Engineer: The target is NADH-quinone oxidoreductase subunit E: MKGKEEQFSFTSENLKKAKKFIEVYPKGKEGSAVMPLLYLVQEQCGWVPEPAMCYVADMLHIPHIRVYEVANFYTMYNLKPVGKYLIRVCRTTPCWLCSSEEILNTFKKKLGINIGETTKNNLFTLKEVECFGACVNAPVVQINNDFYENLTPEKVESIIAELSNK

The starting binder is a nanobody: QVQLVESGGGLVQAGGSLRLSCGASGTILDDDIAGWYRQASGKQRELVASIIILDRTAYADSVKGRFTISRDNAKNTVYLQMNSLKPEDTAVYYCKAYLSSYYNPGAYWGQGTQVTVSS

Here is the predicted structure of the unmutated complex.
């Protein structure tokens, strides 16, 4: 058996959470828990690696391709390692009209990366999202669990400087 | 160090029974996913039976009704009871378990035990 360095399983704490997600489904219907389990994988290691997809498939007794399809269909899952700060820029039409493209370009220029990329020091990852549901205060960016609203290029530069110094 | 060791394989006549055992050292299997796989000569390894979370079990269609997977936590052992064996069941049988240990996460395999079913 090769490839032990890329193995995954839940911690004891997360295994308890996984049991709670699965127990509400009848025997043979465990596959209905695939989405919350993939989210739990992402909570544990920041993203959803392929070994974790295999682990979830075996846990739920469903085809590995089925888990892969779900992980790739939904944008909430990170399928590549992410940096310490995950920056999500809204790209819906209302946000675009309120200069979200300028905000996105400021992040790209200041960080030296494109969408879907991580800085070389593993500090920042830049992504786009369809909508946060808070477009009335556009431009809006989410960094990890924090929302930043009514952004300008100057505010973006300040945020990057502040997070880089932590 | 974690080791999985299979035992109980051998030669048996068609229609007979065997009980495979998978023991673990260096860890406890009582709340982990465990299963039996088999690989016939020239074929891909396939899942035969598994125990998943909440002690729910699942079986390949080819063995349903004939094979039973079980766990004895006191002995730290997972079993595969194989009844009504057919020549098509001839294969090397492997035990697999996932561990929840923070220091040793992931899947572990045993070395395999040969099962041969003669007609």
């Amino acid at each position: 058996m090769k490839g032990k360095e890329e193995q995954f399983s839940f911690t004891s704490e997360n295994l308890k959470k996984a049991k709670k997600f699965i127990e509400v489904y009848p025997k043979g219907k465990e596959g209905s828990a695939v989405m919350p389990l993939l989210y739990l994988v992402q909570e544990q290691c920041g993203w959803v690696p392929e070994p974790a997809m295999c682990y979830v498939a075996d846990m739920l007794h469903i085809p590995h391709i089925r888990v892969y399809e779900v992980a790739n269909f939904y944008t909430m899952y990170n399928l590549k390692p992410v940096g310490k700060y995950l920056i999500r820029v809204c790209r819906t039409t209302p946000c675009w009209l309120c200069s979200s493209e300028e905000i996105l370009n400021t992040f790209k220029k200041k960080l030296g990366i494109n969408i879907g990329e991580t800085t070389k020091n593993n500090l920042f990852t830049l992504k786009e999202v369809e909508c946060f549901g808070a477009c009335v205060n556009a431009p809006v960016v989410q960094i990890n669990n924090d929302f930043y609203e009514n952004l300008t290029p100057e505010k973006v530069e300040s945020i990057i400087a502040e997070l880089s110094n932590k | 160090q974690v080791q999985l060791v299979e035992s109980g394989g051998g030669l048996v006549q068609a229609g007979g029974s065997l009980r495979l055992s998978c023991g673990a050292s260096g860890t406890i299997l009582d709340d982990d996913i465990a299963g039996w796989y088999r690989q016939a000569s020239g074929k891909q390894r396939e899942l035969v039976a598994s125990i998943i979370i909440l002690d729910r079990t699942a079986y390949a269609d080819s063995v349903k009704g004939r094979f039973t997977i079980s766990r004895d936590n006191a002995k730290n052992t997972v079993y595969l009871q194989m009844n009504s064996l057919k020549p098509e069941d001839t294969a090397v049988y492997y035990c697999k378990a996932y561990l929840s240990s923070y220091y040793n996460p992931g899947a572990y395999w045993g070395q395999g035990t040969q099962v041969t079913v003669s007609s």

How does it sit?

Analyst: All structures and binding effects here come from computer prediction, not laboratory measurement. Numbering runs sequentially along each chain, with no antibody scheme. In CDR1, I33 rests on target Y55 and M59. In CDR2, I53 and L54 cover the target's helical stretch from L15 to E23, and R56 pairs with target E30. In CDR3, K96 and Y98 meet target D58, while the backbones of L99 and G106 hydrogen-bond to target S9. This design is the first baseline.

Engineer: The first step is R56G+Y59F. R56 forms a salt bridge with target E30, lies against K27 and hydrogen-bonds to the backbone of Y25 and P26. Binder Y59 only grazes target H61. What happens?

Analyst: Predicted affinity is essentially unchanged, and the baseline stays. Neither new residue keeps a steady contact, but binder I53 gains a backbone hydrogen bond with target M59. That may compensate, or the arginine's contacts may be worth less than they appear.

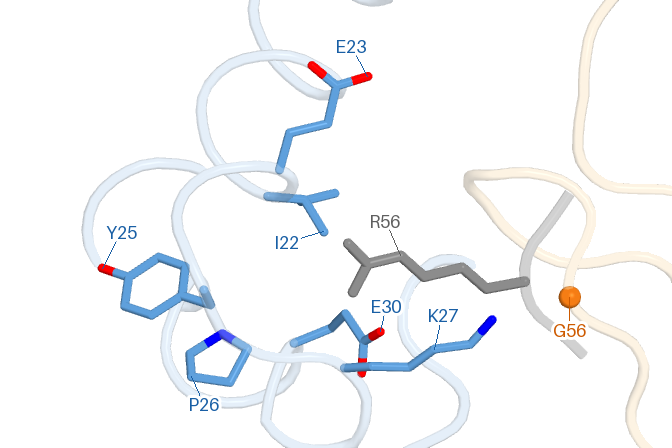
R56G near target Y25, P26, K27 and E30, with the old side chain gray, the new one orange and target residues blue. Throughout, dashed lines are the polar contacts of just the one model drawn; the discussion ignores those that don't recur across predictions.

Engineer: What about L99V+G106V? Both old residues hydrogen-bond to target S9 through their backbones.

Analyst: That is a large predicted loss, with no reliable binding pose. Valine keeps those backbone groups, but its branching near the main chain could disturb the loop shape that presents them. Either change could be responsible.

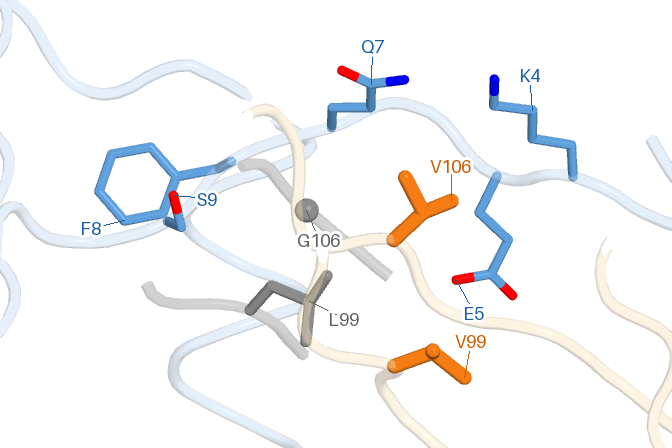
L99V+G106V beside target Q7, F8 and S9.

Engineer: Next is Y59S+Y98M. Binder Y59 brushes target H61, while Y98 lies against target Y55 and D58 and hydrogen-bonds to the latter.

Analyst: The pair is predicted to destabilize the complex greatly, leaving its geometry uncertain. Methionine lacks tyrosine's ring and hydroxyl, a plausible cost, though Y59S may contribute too.

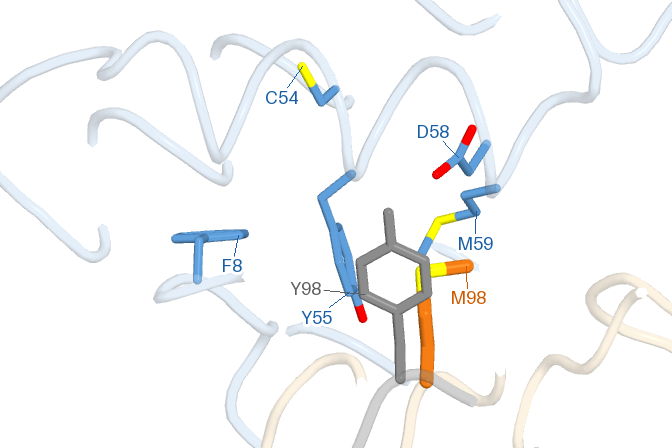
Y98M near target Y55, D58 and M59.

Engineer: And R56F+G106R? These replace the arginine paired with target E30 and the glycine bonded to target S9.

Analyst: Predicted affinity decreases sharply, and no convincing pose emerges. The first step tolerates losing the arginine, so added bulk at either position seems a likelier cause than the missing salt bridge alone.

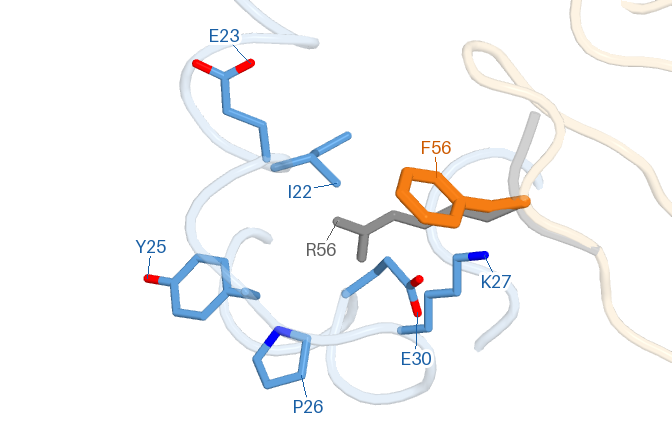
R56F overlaid on the baseline pose, near target K27 and E30.

Engineer: How does D32N+Y98W fare? D32 scarcely reaches target L15, and Y98 contacts target Y55 and D58.

Analyst: It is predicted to stabilize the complex and becomes the baseline. N32 hydrogen-bonds to target S9 and Y55 and rests against L15 and Y55, while W98 stays on Y55. Binder S100 now engages target F10 and T11, and I33 reaches target D58. The bonds from binder Y98 and K96 to D58 disappear, as does G106's bond to S9. A neutral amide probably suits this partly nonpolar spot better than a charge, but the credit belongs to the pair.

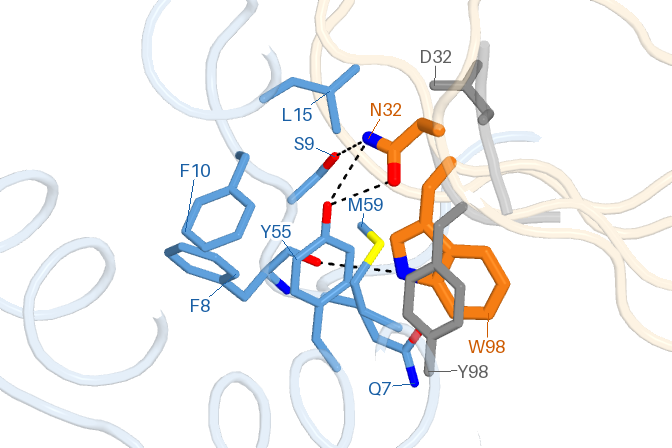
D32N+Y98W among target S9, F10, L15 and Y55.

Engineer: Then comes N32D+I33P. N32 has those bonds to target S9 and Y55, and I33 covers target Y55, D58 and M59.

Analyst: This is computed to be strongly unfavorable, without a dependable pose. Aspartate loses the amide's hydrogen-bond donor, and proline constrains the backbone, so both could unsettle CDR1.

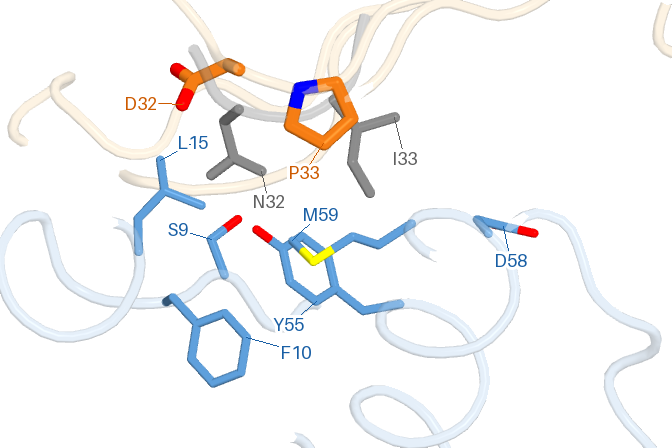
N32D+I33P near target S9, L15, Y55 and M59.

Engineer: What of S50H+L99V? S50 hydrogen-bonds to target H61, and L99's backbone to target S9.

Analyst: Together they are predicted to diminish binding severely, and the nanobody has no clear placement. Histidine may be too large for serine's spot. L99V also appears in an earlier loss, again with a partner, so the cause stays open.

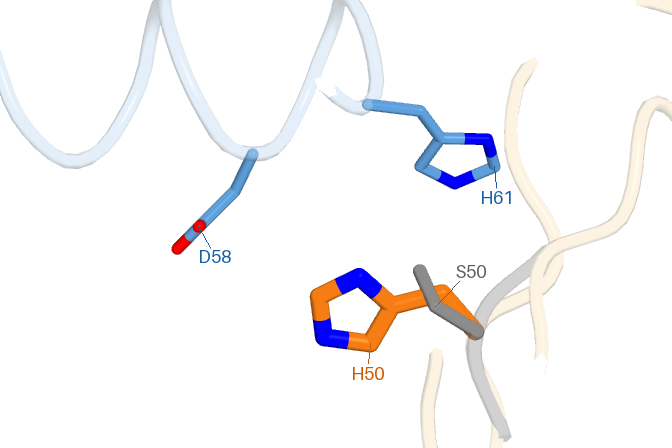
S50H overlaid on the baseline pose, beside target D58 and H61.

Engineer: Take L54R+L99A. L54 rests on target K19 and E23, and L99 still bonds to target S9.

Analyst: The result is a steep predicted loss, with no trustworthy pose. Leucine can cover the nonpolar stems of those charged residues, whereas arginine might be repelled by K19. Alanine could also leave CDR3 less well supported.

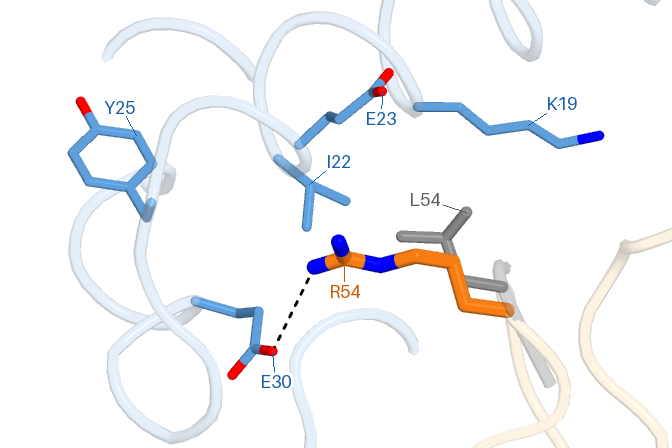
L54R near target K19, I22 and E23.

Engineer: What does I52A do alone? In this baseline, I52 touches target M59 and H61.

Analyst: Predicted affinity increases, and I52A is carried forward. A52 keeps only the M59 contact, but binder I53 gains contact with target I22, S100 a backbone hydrogen bond to target S12, and A107 contact with target Q7. The smaller side chain seems to let the whole nanobody settle more closely.

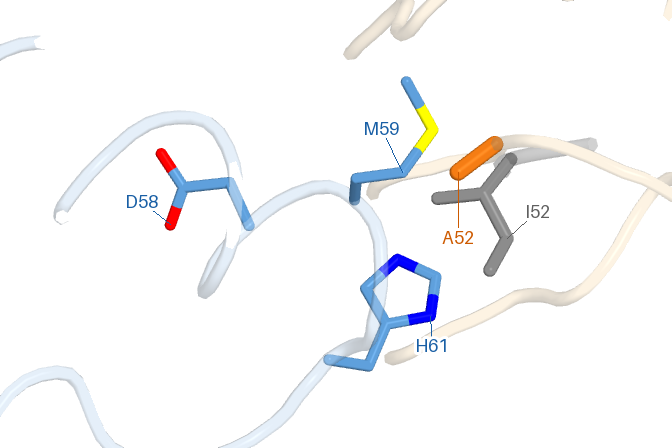
I52A beside target D58, M59 and H61.

Engineer: Next, L54W+G106L. L54 lies on target K19 and E23, while G106 now only skims target E5, Q7 and S9.

Analyst: The combination is predicted to destabilize the complex badly, and no pose stands out. Both changes add bulk. Glycine may matter for loop shape despite its faint contacts, though all its replacements so far come paired with other changes.

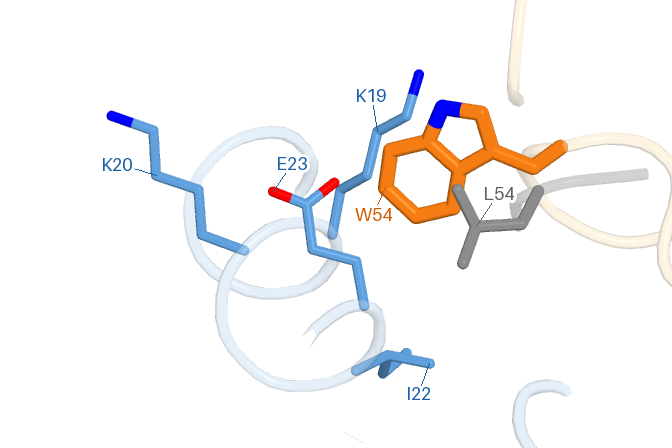
L54W overlaid on the baseline pose, near target K19, I22 and E23.

Engineer: How about D30I+R56K? Binder D30 hardly touches target L15, and R56 bridges to target E30.

Analyst: It is computed to be highly unfavorable, with the binding geometry unresolved. The contacts explain little, since lysine keeps the positive charge and even glycine is tolerated there earlier. Losing the aspartate might disturb CDR1 itself.

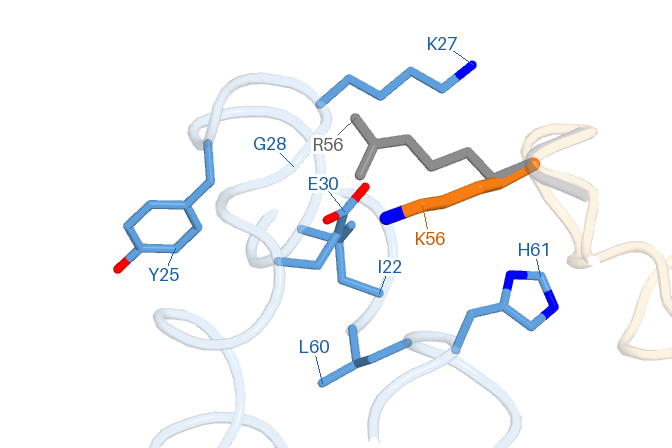
R56K overlaid on the baseline pose, near target K27 and E30.

Engineer: And Y108Q? This CDR3 tyrosine rests against target K4.

Analyst: That change alone is predicted to diminish binding drastically, leaving no credible pose. An aromatic ring offers lysine a broad surface that glutamine cannot match. The tyrosine may also brace the loop.

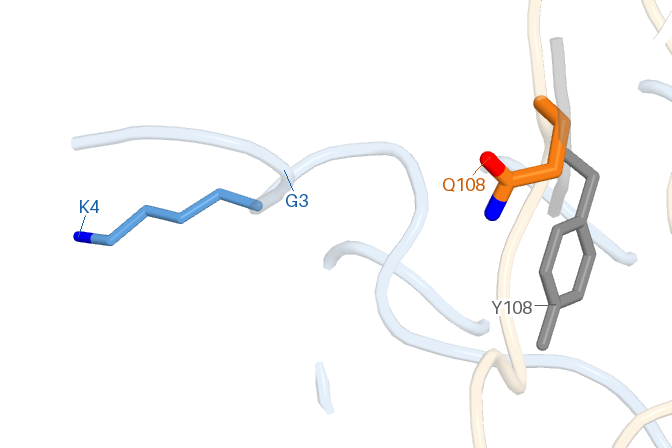
Y108Q beside target G3 and K4.

Engineer: What follows from I53V+N104D? I53 touches target L15, A18, K19, I22 and M59, while N104 has no lasting contact.

Analyst: The pair is predicted to boost binding and becomes the baseline. V53 retains L15 and M59, and D104 lies against target K4, forming a salt bridge. The new charge pairing is an appealing explanation, but its effect cannot be separated from valine's.

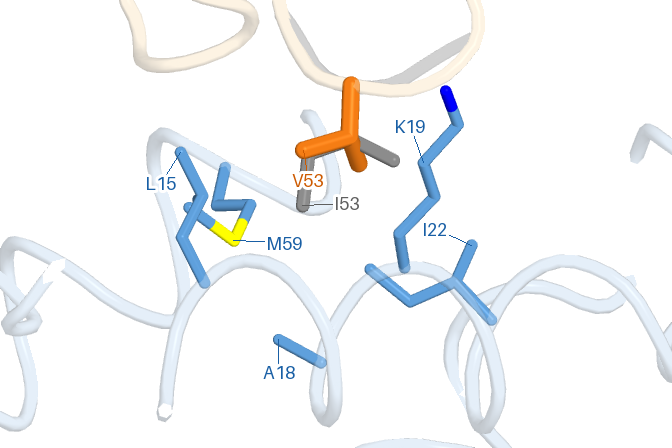
I53V among target L15, A18, K19, I22 and M59.

Engineer: Now S50A+K96S. S50 hydrogen-bonds to target H61, and K96 at this stage forms a salt bridge with target E5.

Analyst: Predicted affinity decreases heavily, and the pose becomes unreliable. Alanine has no hydroxyl, and serine lacks lysine's charge and reach, so removing two polar anchors together is the likely problem.

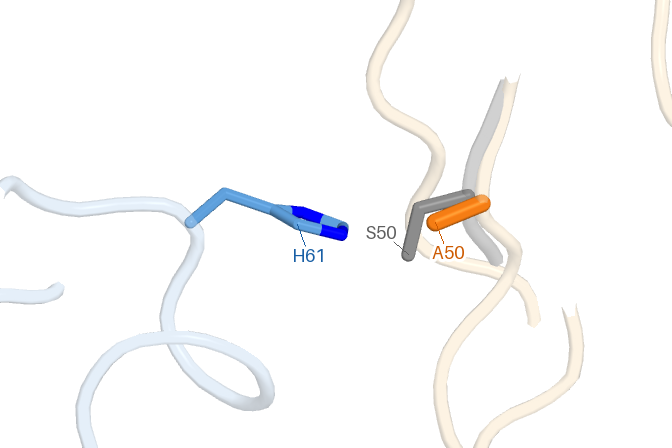
S50A overlaid on the baseline pose, beside target H61.

Engineer: What about I33A+I51F? I33 covers target Y55, D58 and M59, while I51 just brushes target H61.

Analyst: That gives a large predicted loss. A33 reaches only D58, and F51 has no steady contact. Binder A52 leaves target M59, S100 loses its backbone pairing with target S12, and K96 switches from target E5 to D58. New contacts from V53 to target M59 and R56 to target K27 do not compensate. Uncovering the nonpolar patch probably hurts, though phenylalanine could also distort CDR2.

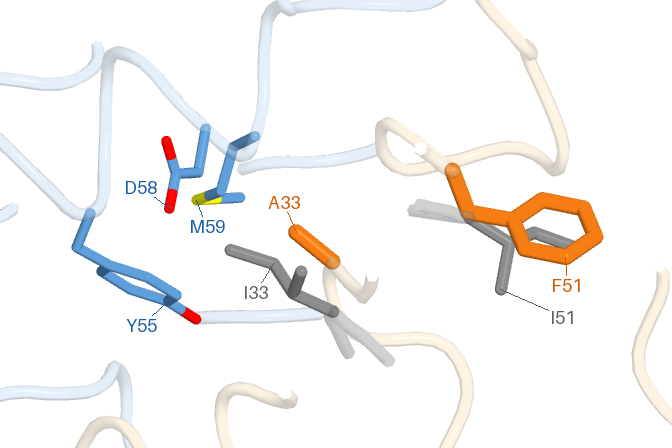
I33A+I51F near target Y55, D58 and M59.

Engineer: And N32L+L54D? N32 bonds to target S9 and Y55, and L54 lies along target K19, I22 and E23.

Analyst: These are computed to be very unfavorable, with no well-defined pose. Leucine cannot make the amide's hydrogen bonds, and aspartate would put a negative charge near nonpolar I22 and acidic E23. Either could account for it.

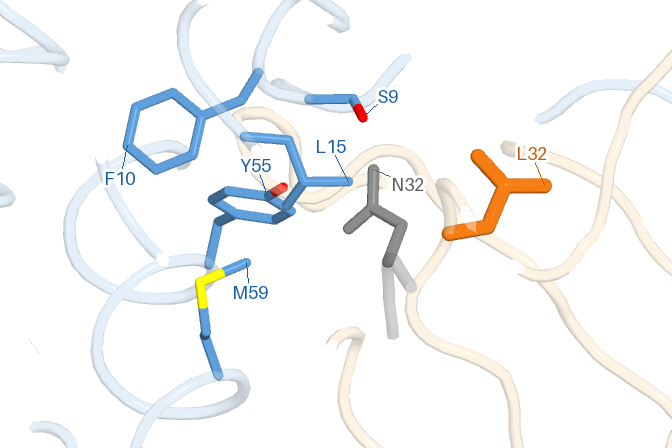
N32L overlaid on the baseline pose, among target S9, L15 and Y55.

Engineer: Which design comes out best overall?

Analyst: The one carrying D32N+I52A+I53V+Y98W+N104D. It shows a large predicted gain over the start, although confidence in its modelled interface is only moderate.

Its sequence is: QVQLVESGGGLVQAGGSLRLSCGASGTILDDNIAGWYRQASGKQRELVASIAVLDRTAYADSVKGRFTISRDNAKNTVYLQMNSLKPEDTAVYYCKAWLSSYYDPGAYWGQGTQVTVSS

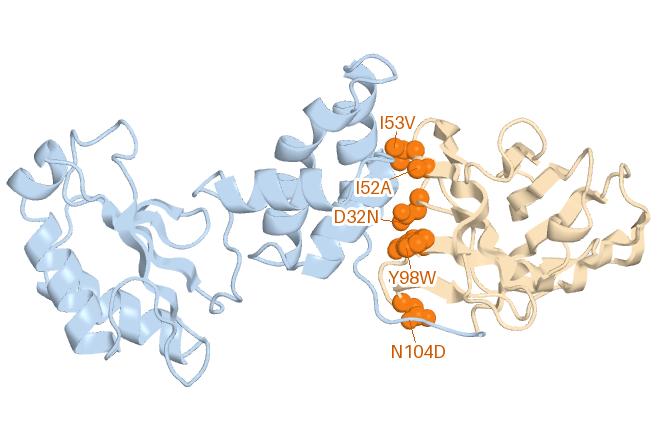
The whole final complex, with the target pale blue, the binder pale orange and side chains that differ from the start as orange spheres.

Engineer: So what does this target want from a binder?

Analyst: The predictions favor nonpolar cover over target L15, Y55 and M59, supplied by binder I33, V53 and W98, with a neutral amide at 32 bonding to target S9 and Y55. Binder position 52 does better small, and leucine at 54 suits the surface around target I22. S50 offers a small polar partner for target H61.

Along the target's N-terminal stretch, they favor an aromatic residue at binder 108 and an acidic one at 104 against K4, a positive charge at 96 for E5, and backbone hydrogen bonds from L99, S100, A107 and W109.

They argue against bulk at binder 106, replacing L99, charge or a large ring at 54, shrinking I33, and stripping the polar groups at 32, 50 and 96. Most of that evidence comes from paired changes. Only the preferences for alanine over isoleucine at 52 and tyrosine over glutamine at 108 rest on single changes.